Side chains at the interface of a minibinder and an N-acetyltransferase domain

The binder covered a mixed surface of loops, strands and a stretch of helix, where aromatic side chains lay among acidic and basic ones. That surface belonged to an N-acetyltransferase domain-containing protein from Coriobacteriales. All structures and binding effects described here were computed, and none was measured.

Target sequence: MTKLDDAIPYEDLLMVCPRPAVGPAPGLPEGYRWADEPGSMGEEWAALMTSLGFPFSLEEARGKWRELQAPDVAARHFFVLGPEGDLAATCTLCAGKYPEAAPLRMHWVMTAEGHQRRGLSRTVCRAALAAADGRPVQLSTQAQSWPAVVLYESLGFRPWERAWGNVAEGEAKARWARARKAAEAHGARL

Starting binder, 84 residues: SLKPYKDFSDNDEIHLKRLMQKDPEIKRQVEEMKADVRENLDKMSAEELQRHVVEKYEKAGYSPLPLMVIFALIEKLMKEKEAQ

Modelled complex:
Amino acid sequence: MTKLDDAIPYEDLLMVCPRPAVGPAPGLPEGYRWADEPGSMGEEWAALMTSLGFPFSLEEARGKWRELQAPDVAARHFFVLGPEGDLAATCTLCAGKYPEAAPLRMHWVMTAEGHQRRGLSRTVCRAALAAADGRPVQLSTQAQSWPAVVLYESLGFRPWERAWGNVAEGEAKARWARARKAAEAHGARL
Amino acid sequence: SLKPYKDFSDNDEIHLKRLMQKDPEIKRQVEEMKADVRENLDKMSAEELQRHVVEKYEKAGYSPLPLMVIFALIEKLMKEKEAQ
Repeated sequence: MTKLDDAIPYEDLLMVCPRPAVGPAPGLPEGYRWADEPGSMGEEWAALMTSLGFPFSLEEARGKWRELQAPDVAARHFFVLGPEGDLAATCTLCAGKYPEAAPLRMHWVMTAEGHQRRGLSRTVCRAALAAADGRPVQLSTQAQSWPAVVLYESLGFRPWERAWGNVAEGEAKARWARARKAAEAHGARL
Repeated sequence: SLKPYKDFSDNDEIHLKRLMQKDPEIKRQVEEMKADVRENLDKMSAEELQRHVVEKYEKAGYSPLPLMVIFALIEKLMKEKEAQ
């Protein structure tokens, strides 16, 4: 989810889940547990971001965490701890950045490298979607993270091909068309 | 028009930073625009400075993404200057 595929041209993309699934998230693997106080874990969150190869210094990652603390962001965090108490996976449900697309946003879905391929990303996303209480949820992603797009489609997210932010509807559609074509060509090579 | 440069995303920021790591020319373009901004920070309003960099560097053929980031940097620097 964090490795960006340089073979695919960059496209900034928006997806929306119009009817998030309700009901409990899947159970966690043995030894894993939900964090009781995720709001106090900013340092672990920032360290996780830098460990995943985001091109941010630790101070810049701390800045991203501070942005989530603003009252109008209304962030709710869904964090999973590994067997040793380390931060294993994150997801944040917050106010939608592009209200024309959805009132809520699912943001910063991260899974620590040593904890991947255990279903944690899906589980934290399901928990966040359940907490949306049936309200539409947006997320930002990009073409170079096409496996993430596939995961999000499996959770009920669809391409948002209408205008959003400073992106006109025609460009939104064109970005998705280019991204899908590039991802399919890359997959055919593999 | 300045409208295309008024909004950029976390993904745009990530992408530019990755480009700067791989492409010395993109890094040079960003550093050149940053220096221009610093030189003119006390001489122009935020809007004047944003218009200055867009008009100058679009004509020079610079990529839109570096311009978007410089546009946002100008707003940040002006807010910091006024808060002093």

The binder made contact through its N-terminal loop and first helix. Each variant was built on the best design so far, called the working design, and compared with it. Edits always refer to the binder.

The first edit, p.Lys6Leu, replaced a loop lysine with no steady target contact. Its predicted effect on binding was neutral. The leucine only grazed target Asn166, apparently too little to matter. The starting sequence remained the working design.

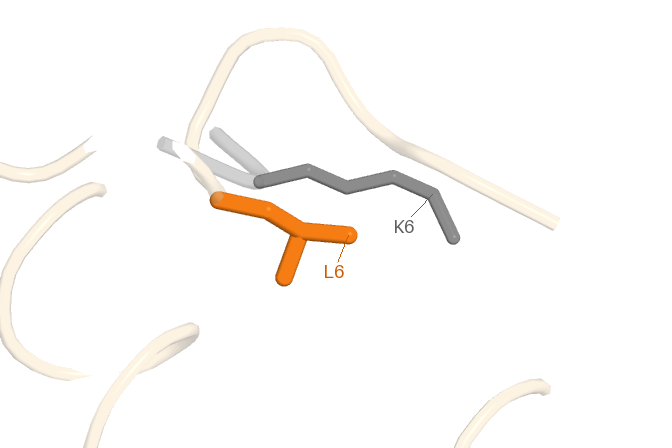
The site of p.Lys6Leu, with the old side chain gray and the new one orange; target residues, blue in close-ups, are too distant to appear. Throughout, dashed lines are the polar contacts of just the one model drawn; the description keeps to bonds found in a majority of the models.

In the same loop, p.Pro4Ser replaced a proline whose backbone hydrogen-bonded to target Asn166. So edited, the binder was expected to bind about as strongly. Serine kept the bond, which required no particular side chain.

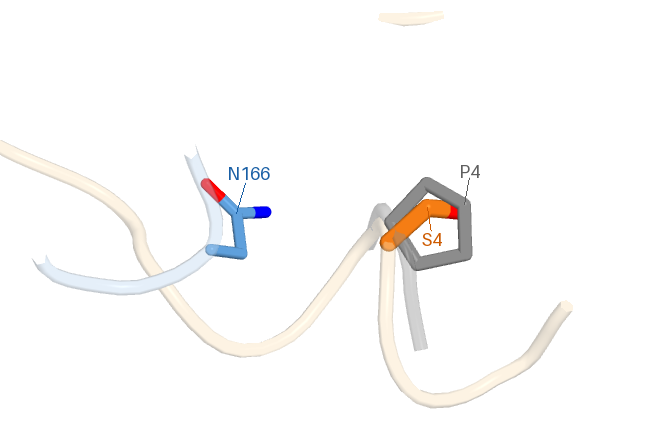
The p.Pro4Ser edit beside target Asn166.

The edit p.Arg18Asn removed a first-helix arginine that packed against target Leu4, formed a salt bridge with Asp6 and hydrogen-bonded to Gln144. The predicted effect was essentially null. Asparagine gave up all three and rested on target Pro55, while binder Asp7 gained contacts with target Gly165 and Asn166, perhaps in compensation.

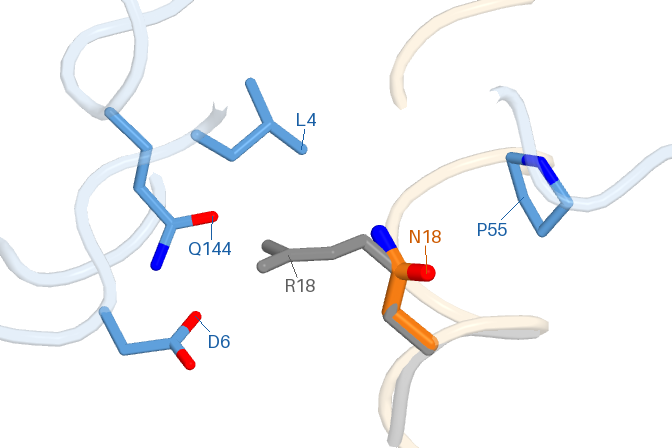
The p.Arg18Asn edit with target Leu4, Asp6, Pro55 and Gln144.

The variant p.Asp10Phe/p.Glu13Asp/p.Arg18Leu altered that arginine and two acids in its helix. Binder Asp10 had paired with target Lys64 and Arg105 and packed against Trp108, while binder Glu13 had paired with Lys64 and lain against Phe56. Predicted binding deteriorated sharply, and the binder could not be placed reliably. Removing one acid and shortening the other may have disrupted the charge pairing, but no single edit could be blamed.

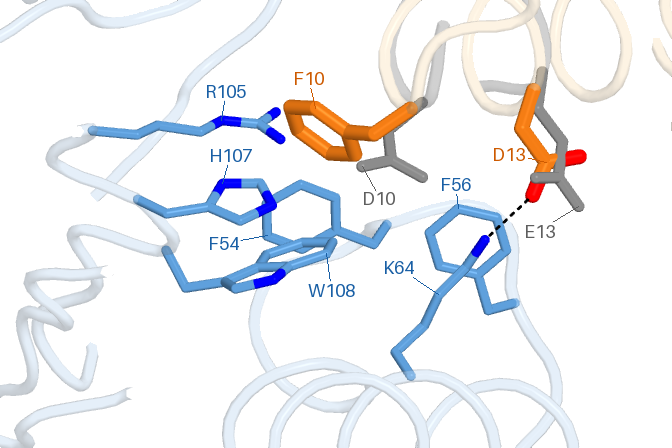
The p.Asp10Phe and p.Glu13Asp edits with target Phe56, Lys64, Arg105 and Trp108.

Next came p.Asp7Glu/p.Ser9Leu/p.Lys17Ala. In the loop, Asp7 had touched target Asn166 and Ser9 had hydrogen-bonded to target Asp12; in the helix, Lys17 had packed against target Pro55 and Phe56 and paired with Glu60. With these edits in place, predicted affinity was far lower, and no trustworthy binding geometry emerged. Leucine could not supply the serine's hydroxyl, a possible cause that was not isolated.

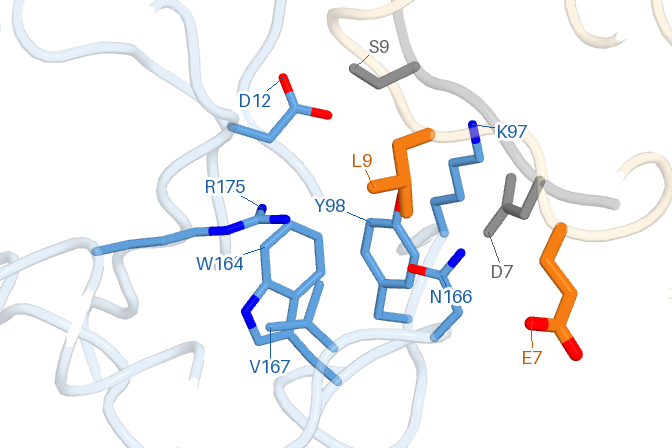
The p.Ser9Leu and p.Asp7Glu edits with target Asp12, Tyr98 and Asn166.

The binder was then changed by p.Pro4Ala, at the proline bonded to target Asn166. No net effect on binding followed in the model. Alanine, like serine, preserved the backbone hydrogen bond, suggesting that the proline ring was dispensable.

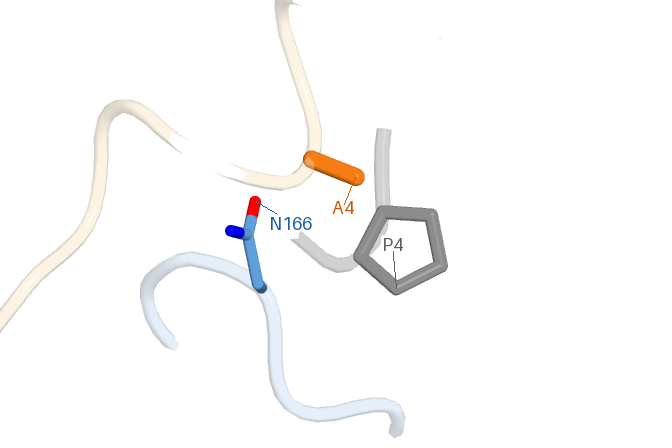
The p.Pro4Ala edit beside target Asn166.

The edit p.Asp10Asn neutralized the acid that paired with target Lys64 and Arg105 and sat near the like-charged Glu67. Its computed effect on binding was neutral. Asparagine hydrogen-bonded to Lys64 and still packed against target Trp108. Relief from repulsion by Glu67 may have offset the lost salt bridges.

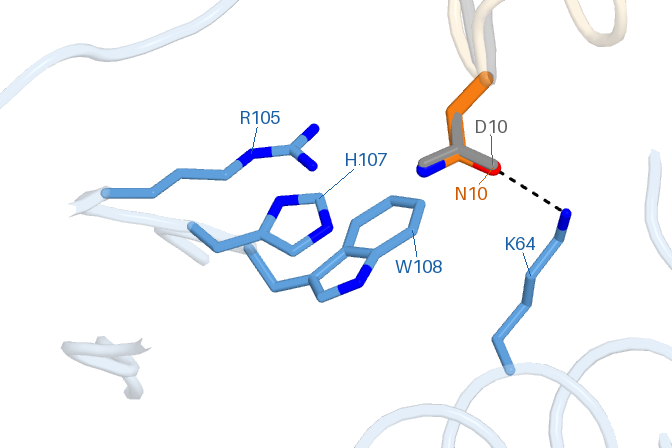
The p.Asp10Asn edit with target Lys64, Arg105, His107 and Trp108.

With p.His15Tyr, which replaced a first-helix ring resting on target Tyr10, the binder was predicted to bind just about as strongly. Tyrosine packed against the same residue, so either flat ring seemed to serve.

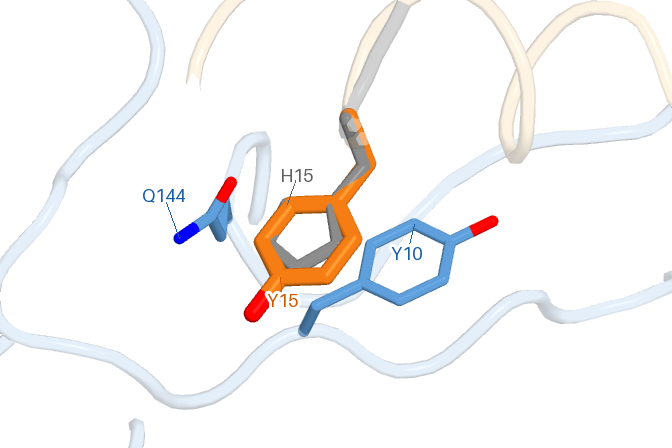
The p.His15Tyr edit with target Tyr10 and Gln144.

The edit p.Pro66Gln lay in the fourth helix, where the proline made no steady target contact. Its predicted effect was favorable, and the variant became the working design. Glutamine made no steady contact either. Binder Asp7 gained a hydrogen bond to the backbone of target Asn166, but so had it in several neutral variants, leaving the gain unexplained by contacts. Restoring the backbone amide hydrogen that proline lacks may have steadied the helix.

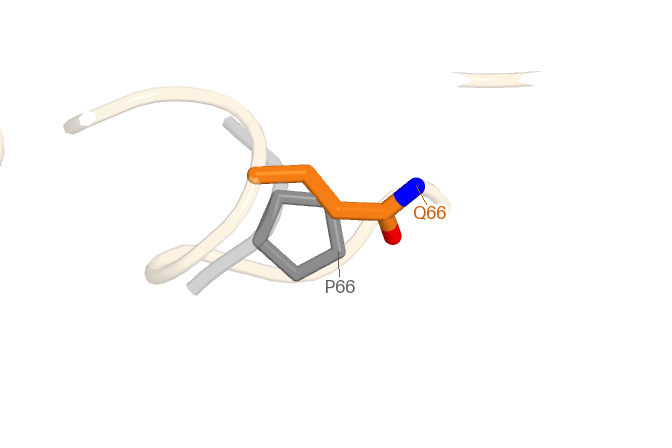
The site of p.Pro66Gln, with no target residue near enough to draw.

Farther along that helix, p.Met78Asn replaced another residue off the interface. For this variant, modelled binding persisted largely unchanged. Asparagine likewise found no partner on the target.

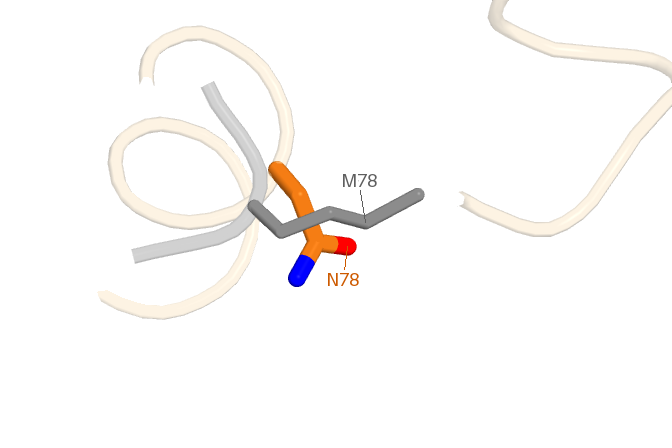
The site of p.Met78Asn, with no target residue in range.

In the first helix, p.Gln21Leu replaced a glutamine that just brushed target Pro55. Once it was in the sequence, expected affinity was about the same. Leucine touched Pro55 just as lightly, probably burying little extra surface.

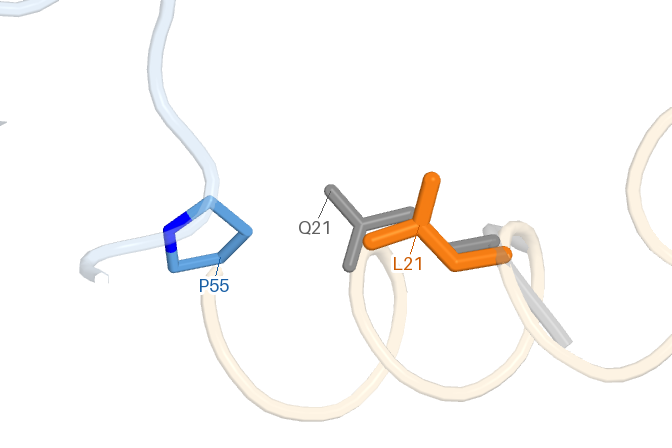
The p.Gln21Leu edit near target Pro55.

The binder was next changed by p.Lys3Gly, at a loop residue whose backbone now hydrogen-bonded to target Asn166. What followed was no net change in predicted binding. Glycine retained only a faint contact, so that bond appeared to contribute little.

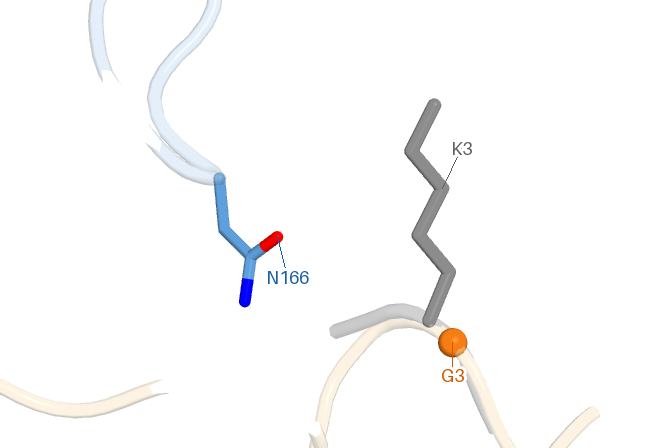
The p.Lys3Gly edit beside target Asn166.

The edit p.Gln21Asn shortened the side chain that skimmed target Pro55. The modelled effect on binding was neutral. Asparagine kept the same marginal contact, as befitted a position at the rim.

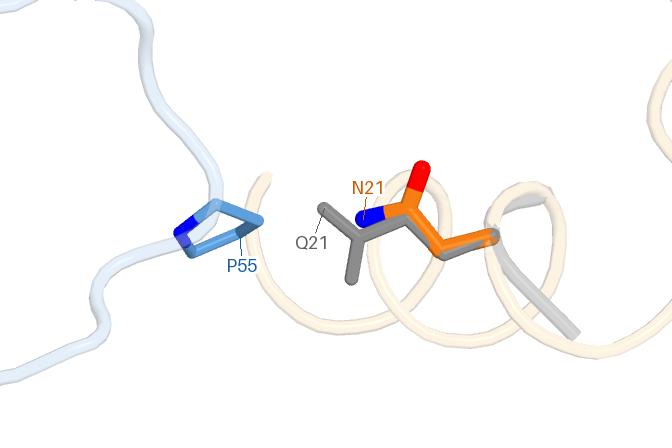
The p.Gln21Asn edit near target Pro55.

The variant p.Lys3Tyr/p.Ser9Tyr/p.Gln21Phe put aromatic rings at three positions that had touched target Asn166, Asp12 and Pro55, respectively. This binder was predicted to bind less strongly and was set aside. Its Tyr3 added packing against target Asn166, while its Phe21 made no steady contact. Its Tyr9 traded the bond to target Asp12 for packing against Tyr98 and Trp164 and a bond to the Asn166 backbone. Binder Asp10 also lost its salt bridge to target Lys64. The added bulk may have shifted the helix, although the three edits could not be disentangled.

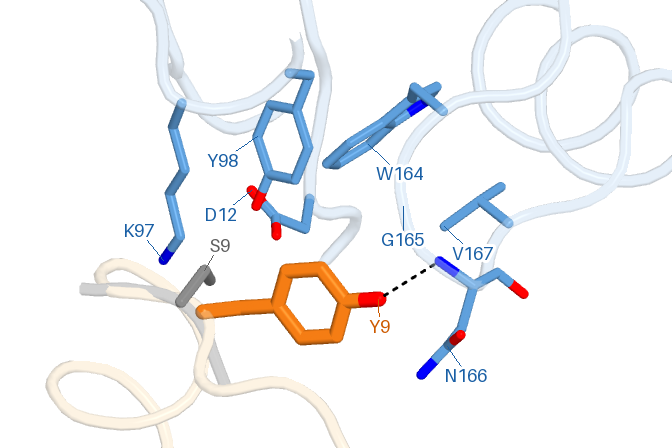
The p.Ser9Tyr edit with target Asp12, Tyr98, Trp164 and Asn166.

The edit p.Lys17Phe removed the lysine that lay across target Pro55 and Phe56 and paired with Glu60. Its computed effect was about null. Phenylalanine kept the packing without the salt bridge, and binder Gln21 settled against Pro55. Nonpolar contact may have made up for the charge pair.

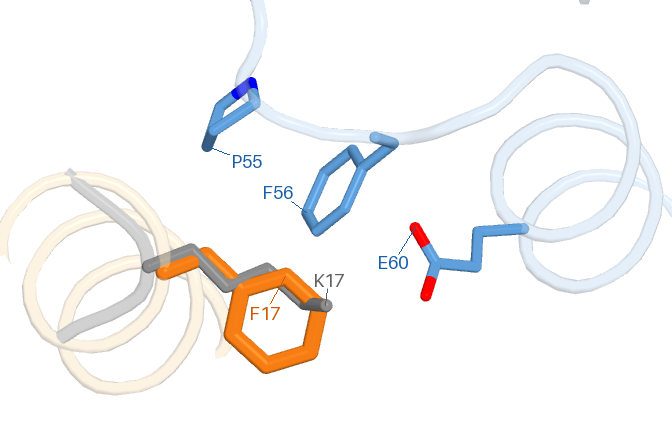
The p.Lys17Phe edit with target Pro55, Phe56 and Glu60.

One helical turn earlier, p.Glu13Ile replaced the glutamate that packed against target Phe56 and paired with Lys64. For this variant, predicted binding deteriorated, and the glutamate was retained. Isoleucine scarcely reached Phe56 and could form no salt bridge. Binder Asp10 also lost target Arg105, and binder Lys3 and Asp7 lost hydrogen bonds to target Asn166. Glutamate's combination of reach and charge probably helped seat the whole segment.

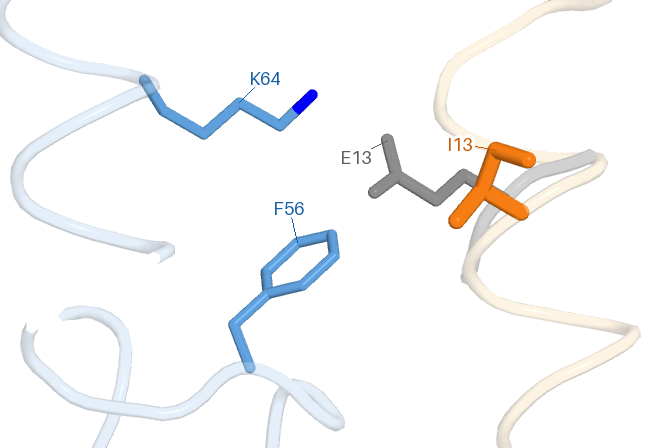
The p.Glu13Ile edit with target Phe56 and Lys64.

The variant p.Lys6Leu/p.Lys17Asn/p.Met68Lys combined three regions. Binder Lys6 had by now grazed target Asn166, Lys17 had contacted target Pro55, Phe56 and Glu60, and Met68, in the fourth helix, had no steady contact. With all three edits, predicted affinity was higher, and this became the working design. Binder Asn17 gave up Phe56 and Glu60 but packed against Pro55 and hydrogen-bonded to its backbone. Binder Leu6 still only grazed the target, Lys68 stayed clear, and Asp7 lost its bond to the Asn166 backbone. The short amide's new bond was a plausible benefit, and p.Lys6Leu alone had earlier been neutral, but a contribution from p.Met68Lys could not be excluded.

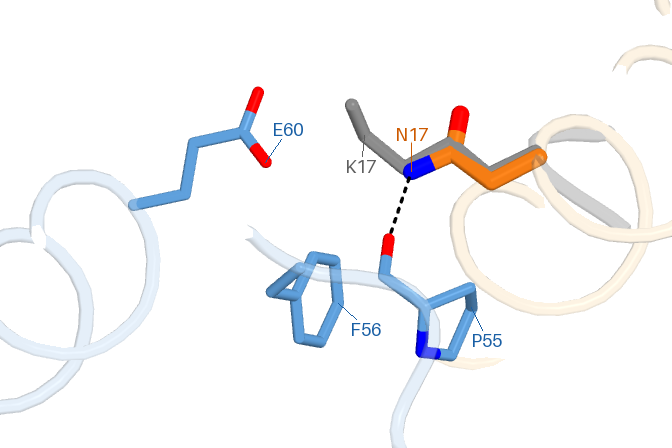
The p.Lys17Asn edit with target Pro55, Phe56 and Glu60.

The binder was then changed by p.Leu73Phe, at a fourth-helix position without steady target contact. No net effect on binding was predicted. Phenylalanine also stayed off the interface, and the edit was not kept.

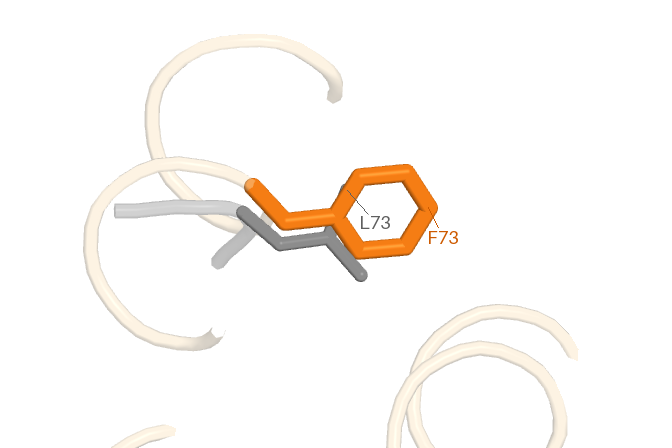
The site of p.Leu73Phe, with no target residue close enough to show.

The best design overall carried p.Lys6Leu/p.Lys17Asn/p.Pro66Gln/p.Met68Lys. It was predicted to bind far better than the starting binder, with a confidently modelled interface.

Final binder: SLKPYLDFSDNDEIHLNRLMQKDPEIKRQVEEMKADVRENLDKMSAEELQRHVVEKYEKAGYSPLQLKVIFALIEKLMKEKEAQ

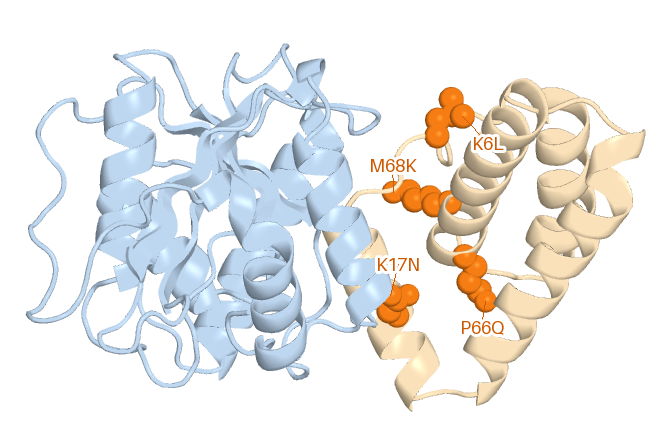
The final complex, with the target pale blue, the binder pale orange and the side chains that differ from the start as orange spheres.

For this target, the predictions favored an interface carried by the binder's first helix and the loop before it. The clearest preference was for glutamate at binder position 13, reaching target Phe56 and Lys64. Position 10 accepted aspartate or asparagine beside target Lys64 and Trp108, and position 15 either ring tried against target Tyr10. Asparagine at 17, bonded to target Pro55, belonged to the best combination. Binder Asn11 (against target Tyr10, Asp12, Thr141 and Gln142), Asp12 (bonded to target Tyr10), Ile14 (against target Phe54, Pro55 and Phe56) and Lys22 (paired with target Asp6) held their contacts but were never varied.

Binder positions 3, 4, 6, 18 and 21 tolerated the single edits tried, and away from the interface the predictions favored glutamine over proline at 66. They argued against isoleucine at 13 and, less certainly because other edits came along, against large side chains in place of Ser9 or Asp10.